User: The target is the LexA repressor from Eubacteriales: MKKALTRKQEESYQCILRYTNEHGYPPTIREFGKLIGVKSTSSAFSRIKQLELNGYIRRIPASPRAIEIL

The starting antibody Fv, numbered sequentially along each chain, is: VH: QVQLVQSGAEVKKPGESVKVSCKASGYTFTDYNIHWVRQAPGQGLEWMGWIDPSDGFIQYNEKFKGRVTITADKSTSTAYMELSSLRSEDTAVYYCARGKLVAAYWGQGTTVTVSS VL: DIQMTQSPSSLSASVGDRVTITCKASQNIHKFLAWYQQKPGKAPKLLISSASKLQSGVPSRFSGSGSGTDFTLTISSLQPEDFATYFCQQGIGYTRTFGQGTKVEIK

Here is the predicted structure of the unmutated complex.
Amino acid sequence: MKKALTRKQEESYQCILRYTNEHGYPPTIREFGKLIGVKSTSSAFSRIKQLELNGYIRRIPASPRAIEIL
Amino acid sequence: QVQLVQSGAEVKKPGESVKVSCKASGYTFTDYNIHWVRQAPGQGLEWMGWIDPSDGFIQYNEKFKGRVTITADKSTSTAYMELSSLRSEDTAVYYCARGKLVAAYWGQGTTVTVSS
Amino acid sequence: DIQMTQSPSSLSASVGDRVTITCKASQNIHKFLAWYQQKPGKAPKLLISSASKLQSGVPSRFSGSGSGTDFTLTISSLQPEDFATYFCQQGIGYTRTFGQGTKVEIK
Repeated sequence: MKKALTRKQEESYQCILRYTNEHGYPPTIREFGKLIGVKSTSSAFSRIKQLELNGYIRRIPASPRAIEIL
Repeated sequence: QVQLVQSGAEVKKPGESVKVSCKASGYTFTDYNIHWVRQAPGQGLEWMGWIDPSDGFIQYNEKFKGRVTITADKSTSTAYMELSSLRSEDTAVYYCARGKLVAAYWGQGTTVTVSS
Repeated sequence: DIQMTQSPSSLSASVGDRVTITCKASQNIHKFLAWYQQKPGKAPKLLISSASKLQSGVPSRFSGSGSGTDFTLTISSLQPEDFATYFCQQGIGYTRTFGQGTKVEIK
């Protein structure tokens, strides 16, 4: 069950959707960090973790492209 | 003008392998993915996998994982699909197609017949 | 994996008829849905991308709608060249799945 997102979480989710529409598959976590303008990998991971906890994405373990849109 | 030209028809026996080529022209080969899709006689379309020629990233349909190998040669602008351990149910037309999200350009198809 | 189910599997129609084909995804695919037309002995031809975006050169009698799990292809006035098999295809993420196809035949 999907939970409501904050404004920043919603913006992050929409960045993933736009990237997927343009490129044909979701971004890497590194590419995602660039899309949302964060400087650290830990900030990118934190936002991805929140989208996952809220039911919007799943992380694919041991994959170079780890984001799966739900 | 975008073109995808595939290798000719193949007749194979069960247990053999087949390798189908797909020569691309009319665009920058590394800008788009190449998909492989097959269609058994009288059946629907079945996606087999794709490759991004720019970095070699590949995605396979799990149904074929272990039997299918998709490669791309940037120097010849050619993609390849090899299917091993062939069975009679692998008899189909095999298409390559160019696209990212969707496939707007398709090869002419390659008929592969697997019979004893 | 995402399953794509088309309805109907086949239909008979006359020239001039309005034809509606549906496609249902087993999970939310947003608008990552394409429609293809295929005639016997030919490669598929892309008609619609992103659920509703008509491809260049495709007649305006073709339209697509939907998002999420339920999608529709409509042919507003069927023409003789439209008798073919139609496939939907999901494109969310890394894999692609085609529906089983809908054959549109002359009544």

All structures and outcomes here are computed, so experiments might show different binding effects.

Light-chain H30 in CDR-L1 hydrogen-bonds to target Y13 and rests against Y13 and L17. Does H30W weaken the interaction?

Model: Yes, the predicted interaction is far weaker, and the starting design remains the running best. The variant has no reliable docked position. Tryptophan's larger ring may not fit beside this target helix or reproduce histidine's hydrogen bond.

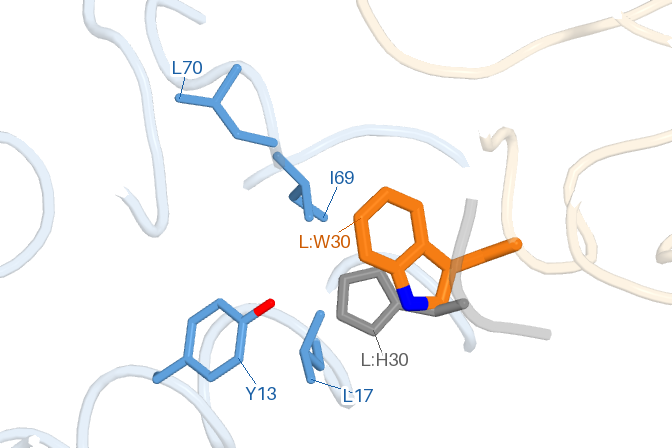
Light-chain H30W near target Y13, L17, I69 and L70, with the old side chain gray, the new one orange and the target's residues blue. Here and below, any dashes link polar atoms that lie close in one sampled model; only those that persist from model to model count as bonds in the text.

User: Light-chain F32 in CDR-L1 lies against target T20 and N21, and G91 in CDR-L3 grazes target G24. Is F32L with G91D tolerated without loss of affinity?

Model: No, predicted affinity falls sharply, and no binding arrangement is trustworthy. Leucine may cover the helix less well, or aspartate may force a charge into a tight space.

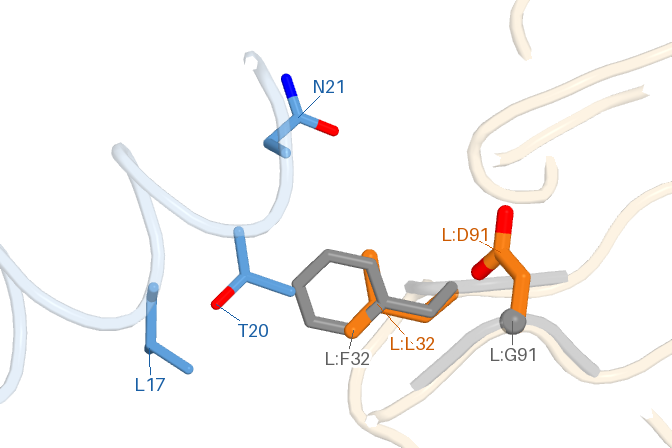
Light-chain F32L and G91D, laid onto the earlier pose, with target L17, T20 and N21.

User: Heavy-chain L101 in CDR-H3 contacts target G24, while light-chain G93 in CDR-L3 brushes target G24, Y25 and P26. Is L101A with G93N a downgrade?

Model: Yes, a large predicted downgrade, with the binder's placement uncertain. Alanine may be too short to cover target G24, but the two edits cannot be separated here.

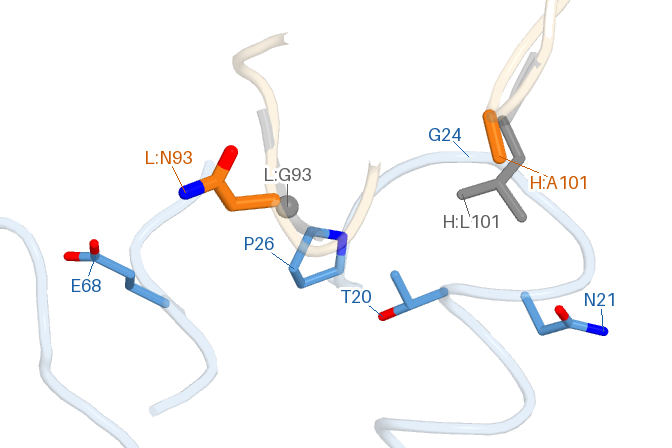
Heavy-chain L101A and light-chain G93N, laid onto the earlier pose, with target T20, N21, G24, P26 and E68.

User: Light-chain Y94 in CDR-L3 touches target Y25, P26, I60, R65 and I67, and hydrogen-bonds to the I67 backbone. Does Y94V, paired with light-chain G93N, strengthen or weaken the complex?

Model: It strengthens the modelled complex, and this becomes the running best. Valine only skims target Y25 and P26, but N93 meets target P26, E68 and I69 and hydrogen-bonds to the I69 backbone. That new hold on the target strand may outweigh the lost ring.

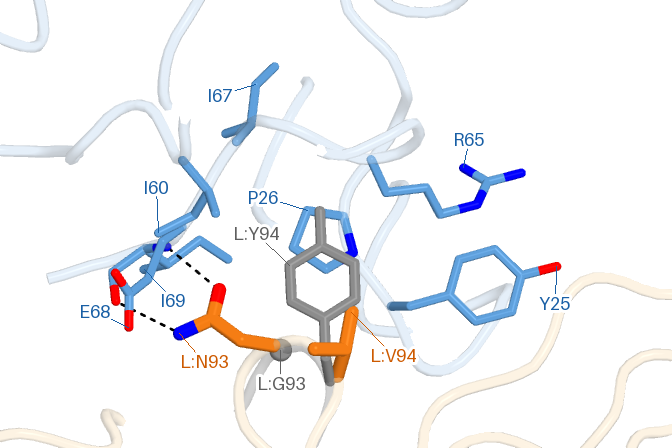
Light-chain Y94V and G93N with target Y25, P26, I60, R65 and I67 to I69.

User: Heavy-chain F57 in CDR-H2 sits against target P64 and R65, and K100 in CDR-H3 against target H23. If built, would F57Y with K100Q beat the running best?

Model: Probably not; it is predicted to fall far short, with no dependable pose. Either the added hydroxyl or the loss of lysine's charge near target E22 could be responsible.

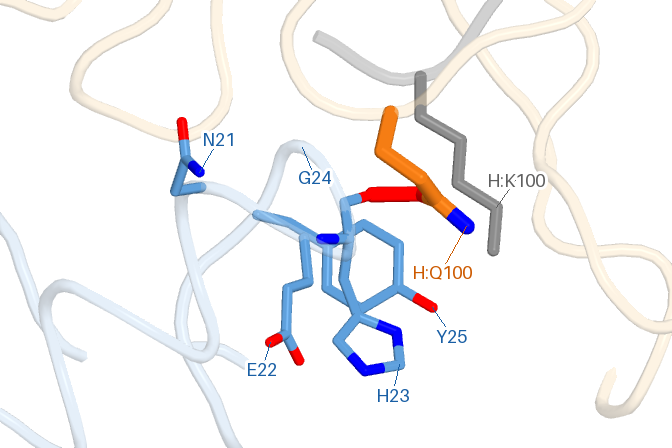
Heavy-chain K100Q with target N21, E22, H23, G24 and Y25.

User: Heavy-chain D31 in CDR-H1 has no lasting contact, F57 meets target P64 and R65, and L101 meets G24. Light-chain N93 holds the target strand. Does combining heavy-chain D31S, F57Y and L101V with light-chain N93S weaken the interaction?

Model: Yes, greatly, in a prediction that leaves the docking unresolved. Serine may be too short for asparagine's backbone bond, though four edits obscure the cause.

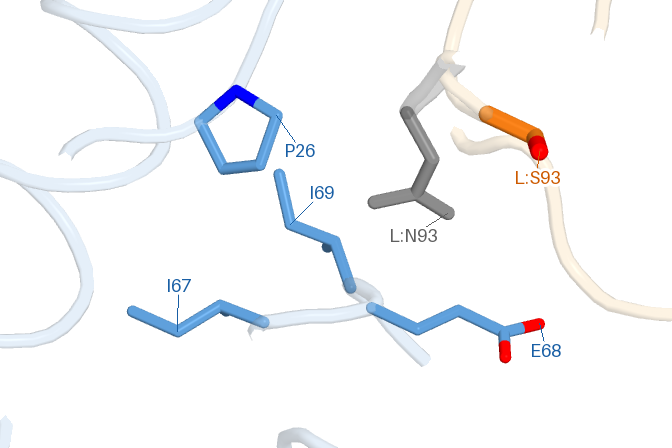
Light-chain N93S with target P26, I67, E68 and I69.

User: Is light-chain N93F alone tolerated, replacing the side chain that touches target P26, E68 and I69?

Model: No, much of the predicted affinity is lost, and the binder finds no convincing placement. Phenylalanine is bulkier and its ring cannot make that hydrogen bond, so this site probably suits a compact polar group.

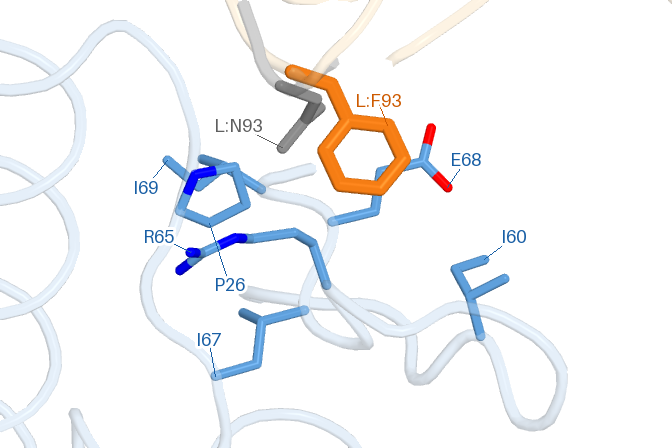
Light-chain N93F with target P26, I60, R65, I67, E68 and I69.

User: Heavy-chain V102 in CDR-H3 makes no steady contact with the target. Is V102T a downgrade?

Model: No, it is predicted to be a lateral move, and is not kept. Threonine also stays clear of the target, which likely explains why this similarly sized replacement matters little.

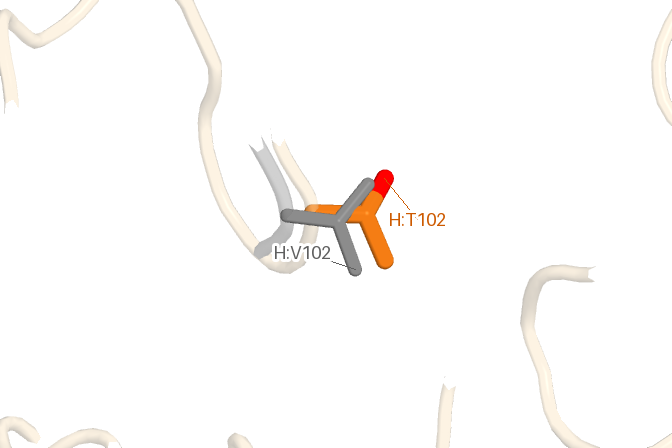
Heavy-chain V102T, with no target residue close enough to be drawn.

User: Heavy-chain D52 in CDR-H2 hydrogen-bonds to target Y25, and light-chain V94 only skims target Y25 and P26. Does D52N with V94R strengthen or weaken the complex?

Model: It strengthens the predicted complex, and both edits enter the running best. N52 keeps the bond to target Y25 without a charge, while R94 reaches target S63 with a new hydrogen bond. The longer reach may help, but neither edit is isolated.

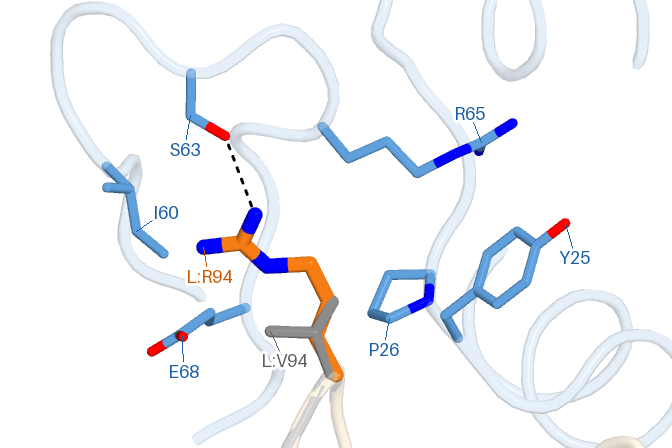
Light-chain V94R with target Y25, P26, I60, S63, R65 and E68.

User: Light-chain R94 now hydrogen-bonds to target S63. Would an R94Y variant beat the running best?

Model: Most likely, yes; it is predicted to bind better and takes over. Tyrosine regains target Y25, P26, I60, R65 and I67, including the I67 backbone bond, and light-chain S50 gains a hydrogen bond to target N21. The ring probably fills this largely hydrophobic patch better, suggesting that the earlier gain with valine came from N93.

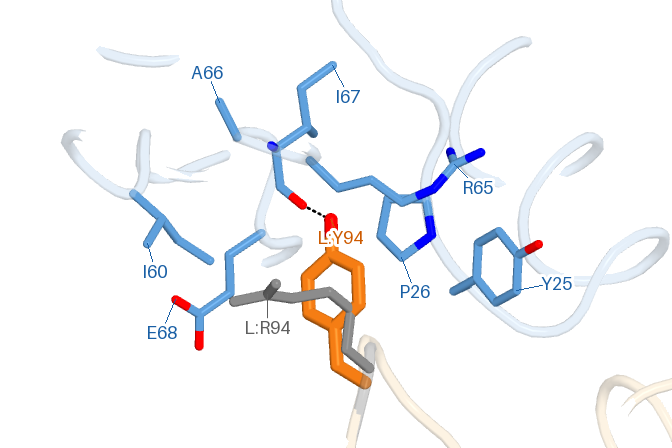
Light-chain R94Y with target Y25, P26, I60 and R65 to E68.

User: Heavy-chain L101 now contacts target N21 and G24, while light-chain T95 in CDR-L3 has no persistent contact. Does L101T with T95R weaken the interaction?

Model: No, the predicted interaction is essentially unaffected, and neither edit is kept. T101 hydrogen-bonds to the backbone of target T20 and N21, perhaps compensating for leucine's lost bulk. R95 stays off the target.

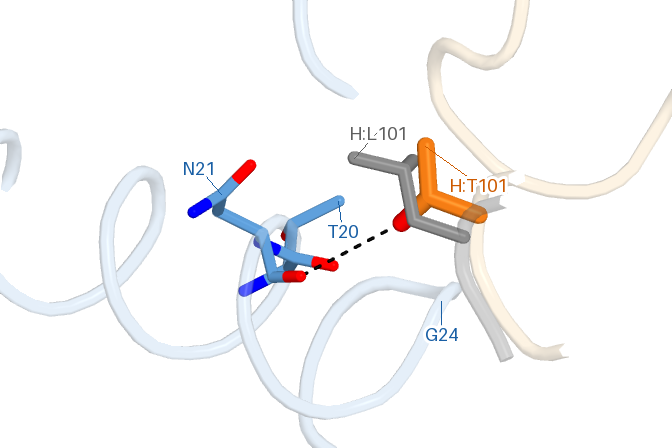
Heavy-chain L101T with target T20, N21 and G24.

User: Is heavy-chain L101T tolerated together with light-chain N93G, which replaces the asparagine bonded to the target I69 backbone?

Model: No, predicted affinity drops steeply. G93 only brushes target T20 and G24 to P26, and T101 touches G24. Heavy-chain K100 gains a backbone bond to target E22, but contacts with target P64, I69 and N21 disappear elsewhere. Since L101T appeared harmless in the previous variant, losing N93 is the likelier cause.

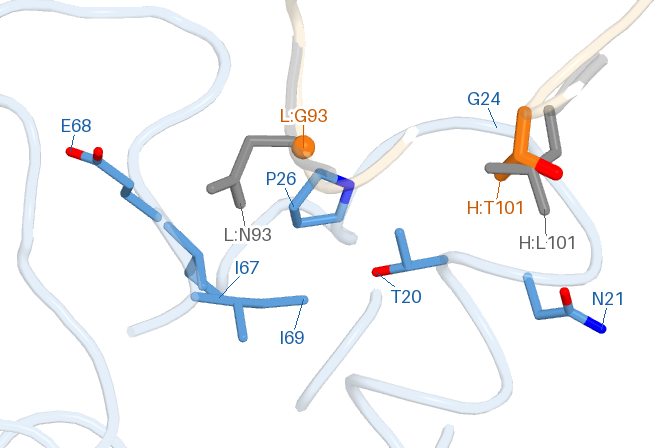
Light-chain N93G and heavy-chain L101T with target T20, N21, G24, P26 and I67 to I69.

User: Heavy-chain W50 in CDR-H2 rests on target Y25, and light-chain N93 lies along target E68 and I69. Is W50F with N93Y a downgrade?

Model: Yes, a severe one in the prediction, with no credible docking. Tyrosine probably crowds the site as phenylalanine may have done, although the smaller ring at heavy-chain 50 could also contribute.

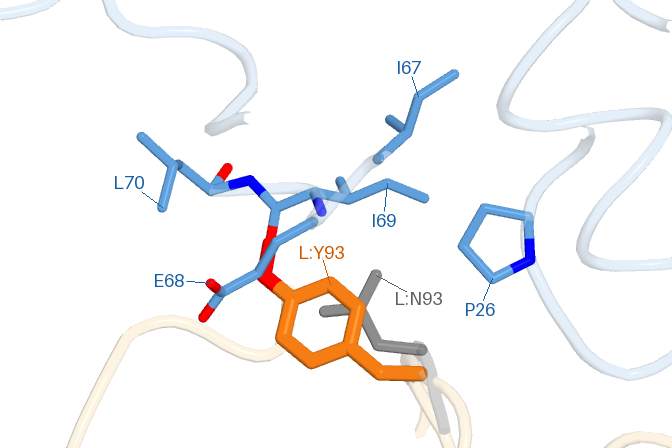
Light-chain N93Y with target P26 and I67 to L70.

User: Light-chain H30 now hydrogen-bonds to target Y13 and the L70 backbone and touches I69. In CDR-H3, heavy-chain L101 meets target N21 and G24, while V102 and A104 lack steady contacts. Does H30N with L101T, V102T and A104D strengthen or weaken the complex?

Model: It strengthens the computed complex, and all four edits are carried forward. N30 trades histidine's contacts for target L17, T101 meets target T20 and G24, and T102 and D104 stay off the target. Heavy-chain F57 shifts from target P64 to Y25, and K100 bonds to the target E22 backbone. The loops may settle better overall, but the contacts do not single out a cause.

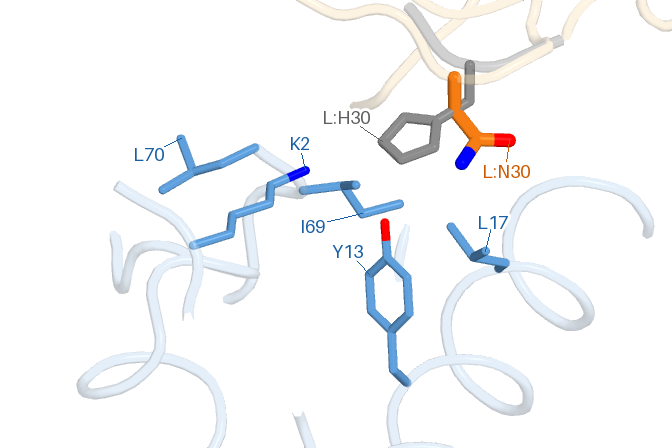
Light-chain H30N with target K2, Y13, L17, I69 and L70.

User: Light-chain S50 in CDR-L2 now just grazes target N21, and Y94 fills the patch between target Y25 and I67. Would S50A with Y94R beat the running best?

Model: Probably not; it is predicted to fall short. A50 loses touch with the target, and R94 only skims target Y25, S63 and R65. Losing tyrosine's packing and backbone bond is the likely cost, consistent with the earlier comparison of these two side chains.

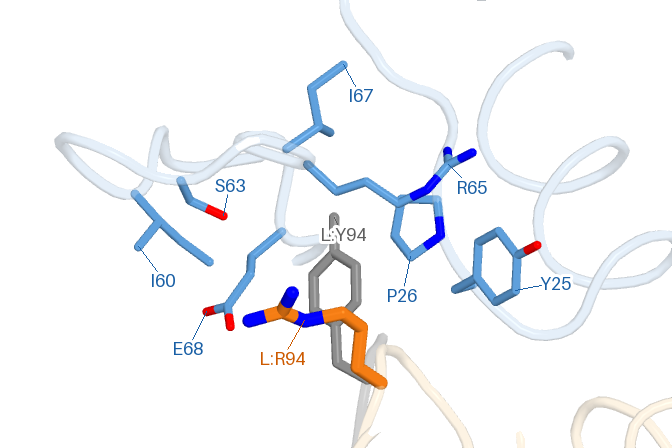
Light-chain Y94R with target Y25, P26, I60, S63, R65, I67 and E68.

User: Heavy-chain T101 touches target T20 and G24. Light-chain N28 in CDR-L1 meets target L70, F32 spans target L17, T20, N21 and I69, and S50 grazes N21. Does T101V with N28I, F32L and S50L weaken the interaction?

Model: Yes, predicted binding is far weaker. V101 and L50 both meet target N21, but I28 only brushes target K2 and L70, and L32 scarcely reaches T20 and N21. Losing the broad aromatic contact is a plausible cause, though not an isolated one.

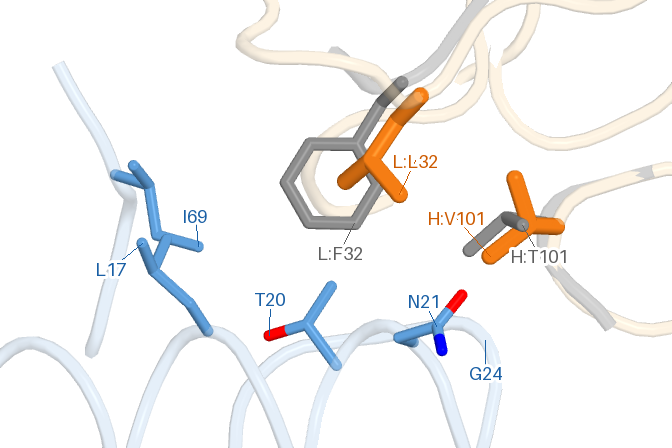
Light-chain F32L and heavy-chain T101V with target L17, T20, N21, G24 and I69.

User: Light-chain F32 and S50 share target N21. Is F32W with S50G tolerated without loss of affinity?

Model: No, predicted affinity declines. W32 keeps phenylalanine's contacts and adds a hydrogen bond to target N21, but G50 makes no stable contact. Heavy-chain T101 also loses target T20, and light-chain N30 loses L17. The larger ring may displace its neighbours, or glycine may loosen CDR-L2.

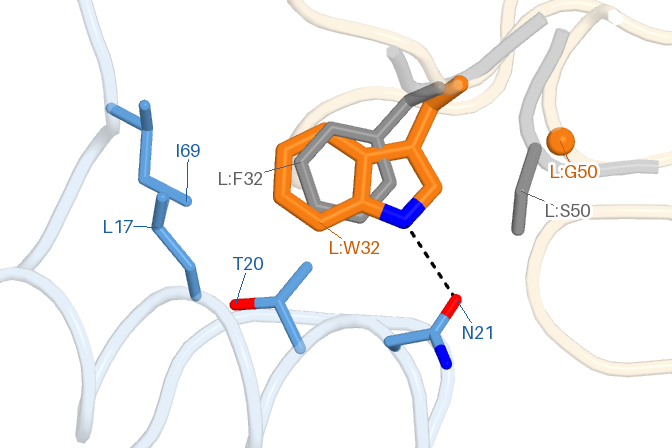
Light-chain F32W and S50G with target L17, T20, N21 and I69.

User: Light-chain F32 covers the target helix around T20, and Y94 the patch beside I67. Is F32D with Y94D a downgrade?

Model: Yes, a major predicted downgrade, with no reliable bound arrangement. Short, charged aspartates probably cannot replace two rings against largely nonpolar surfaces.

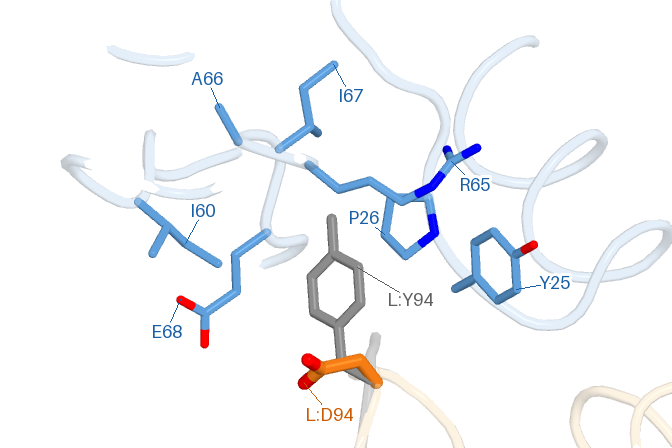
Light-chain Y94D, laid onto the earlier pose, with target Y25, P26, I60 and R65 to E68.

User: Which design is best overall?

Model: It carries heavy-chain D52N, L101T, V102T and A104D with light-chain H30N and G93N. It has a confidently modelled interface and is predicted to bind far better than the start: VH: QVQLVQSGAEVKKPGESVKVSCKASGYTFTDYNIHWVRQAPGQGLEWMGWINPSDGFIQYNEKFKGRVTITADKSTSTAYMELSSLRSEDTAVYYCARGKTTADYWGQGTTVTVSS VL: DIQMTQSPSSLSASVGDRVTITCKASQNINKFLAWYQQKPGKAPKLLISSASKLQSGVPSRFSGSGSGTDFTLTISSLQPEDFATYFCQQGINYTRTFGQGTKVEIK

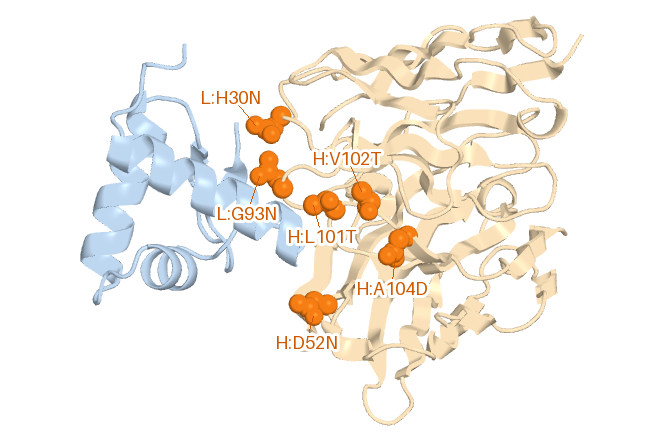
The final complex, with the target pale blue, the binder pale orange and side chains that differ from the start as orange spheres.

User: What does this target want from a binder?

Model: The predictions most clearly favor light-chain N93 and Y94: a compact amide and an aromatic hydroxyl that can bond to the backbone of target I69 and I67, with the ring covering Y25, P26 and I60. Light-chain F32 spreads across the target helix, flanked by a small polar N30, while I92 meets target I69 and R96 bonds to the G24 backbone.

On the heavy chain, aromatic W50 and F57 and hydrogen-bonding N52 surround target Y25, K100 engages target E22 and H23, and T101 covers T20 and G24. Support for these is less direct, since none was edited alone.

The predictions disfavor tryptophan at light-chain 30, a large ring or glycine at 93, and arginine in place of Y94. Every variant replacing light-chain F32 also fares worse, though always alongside other edits.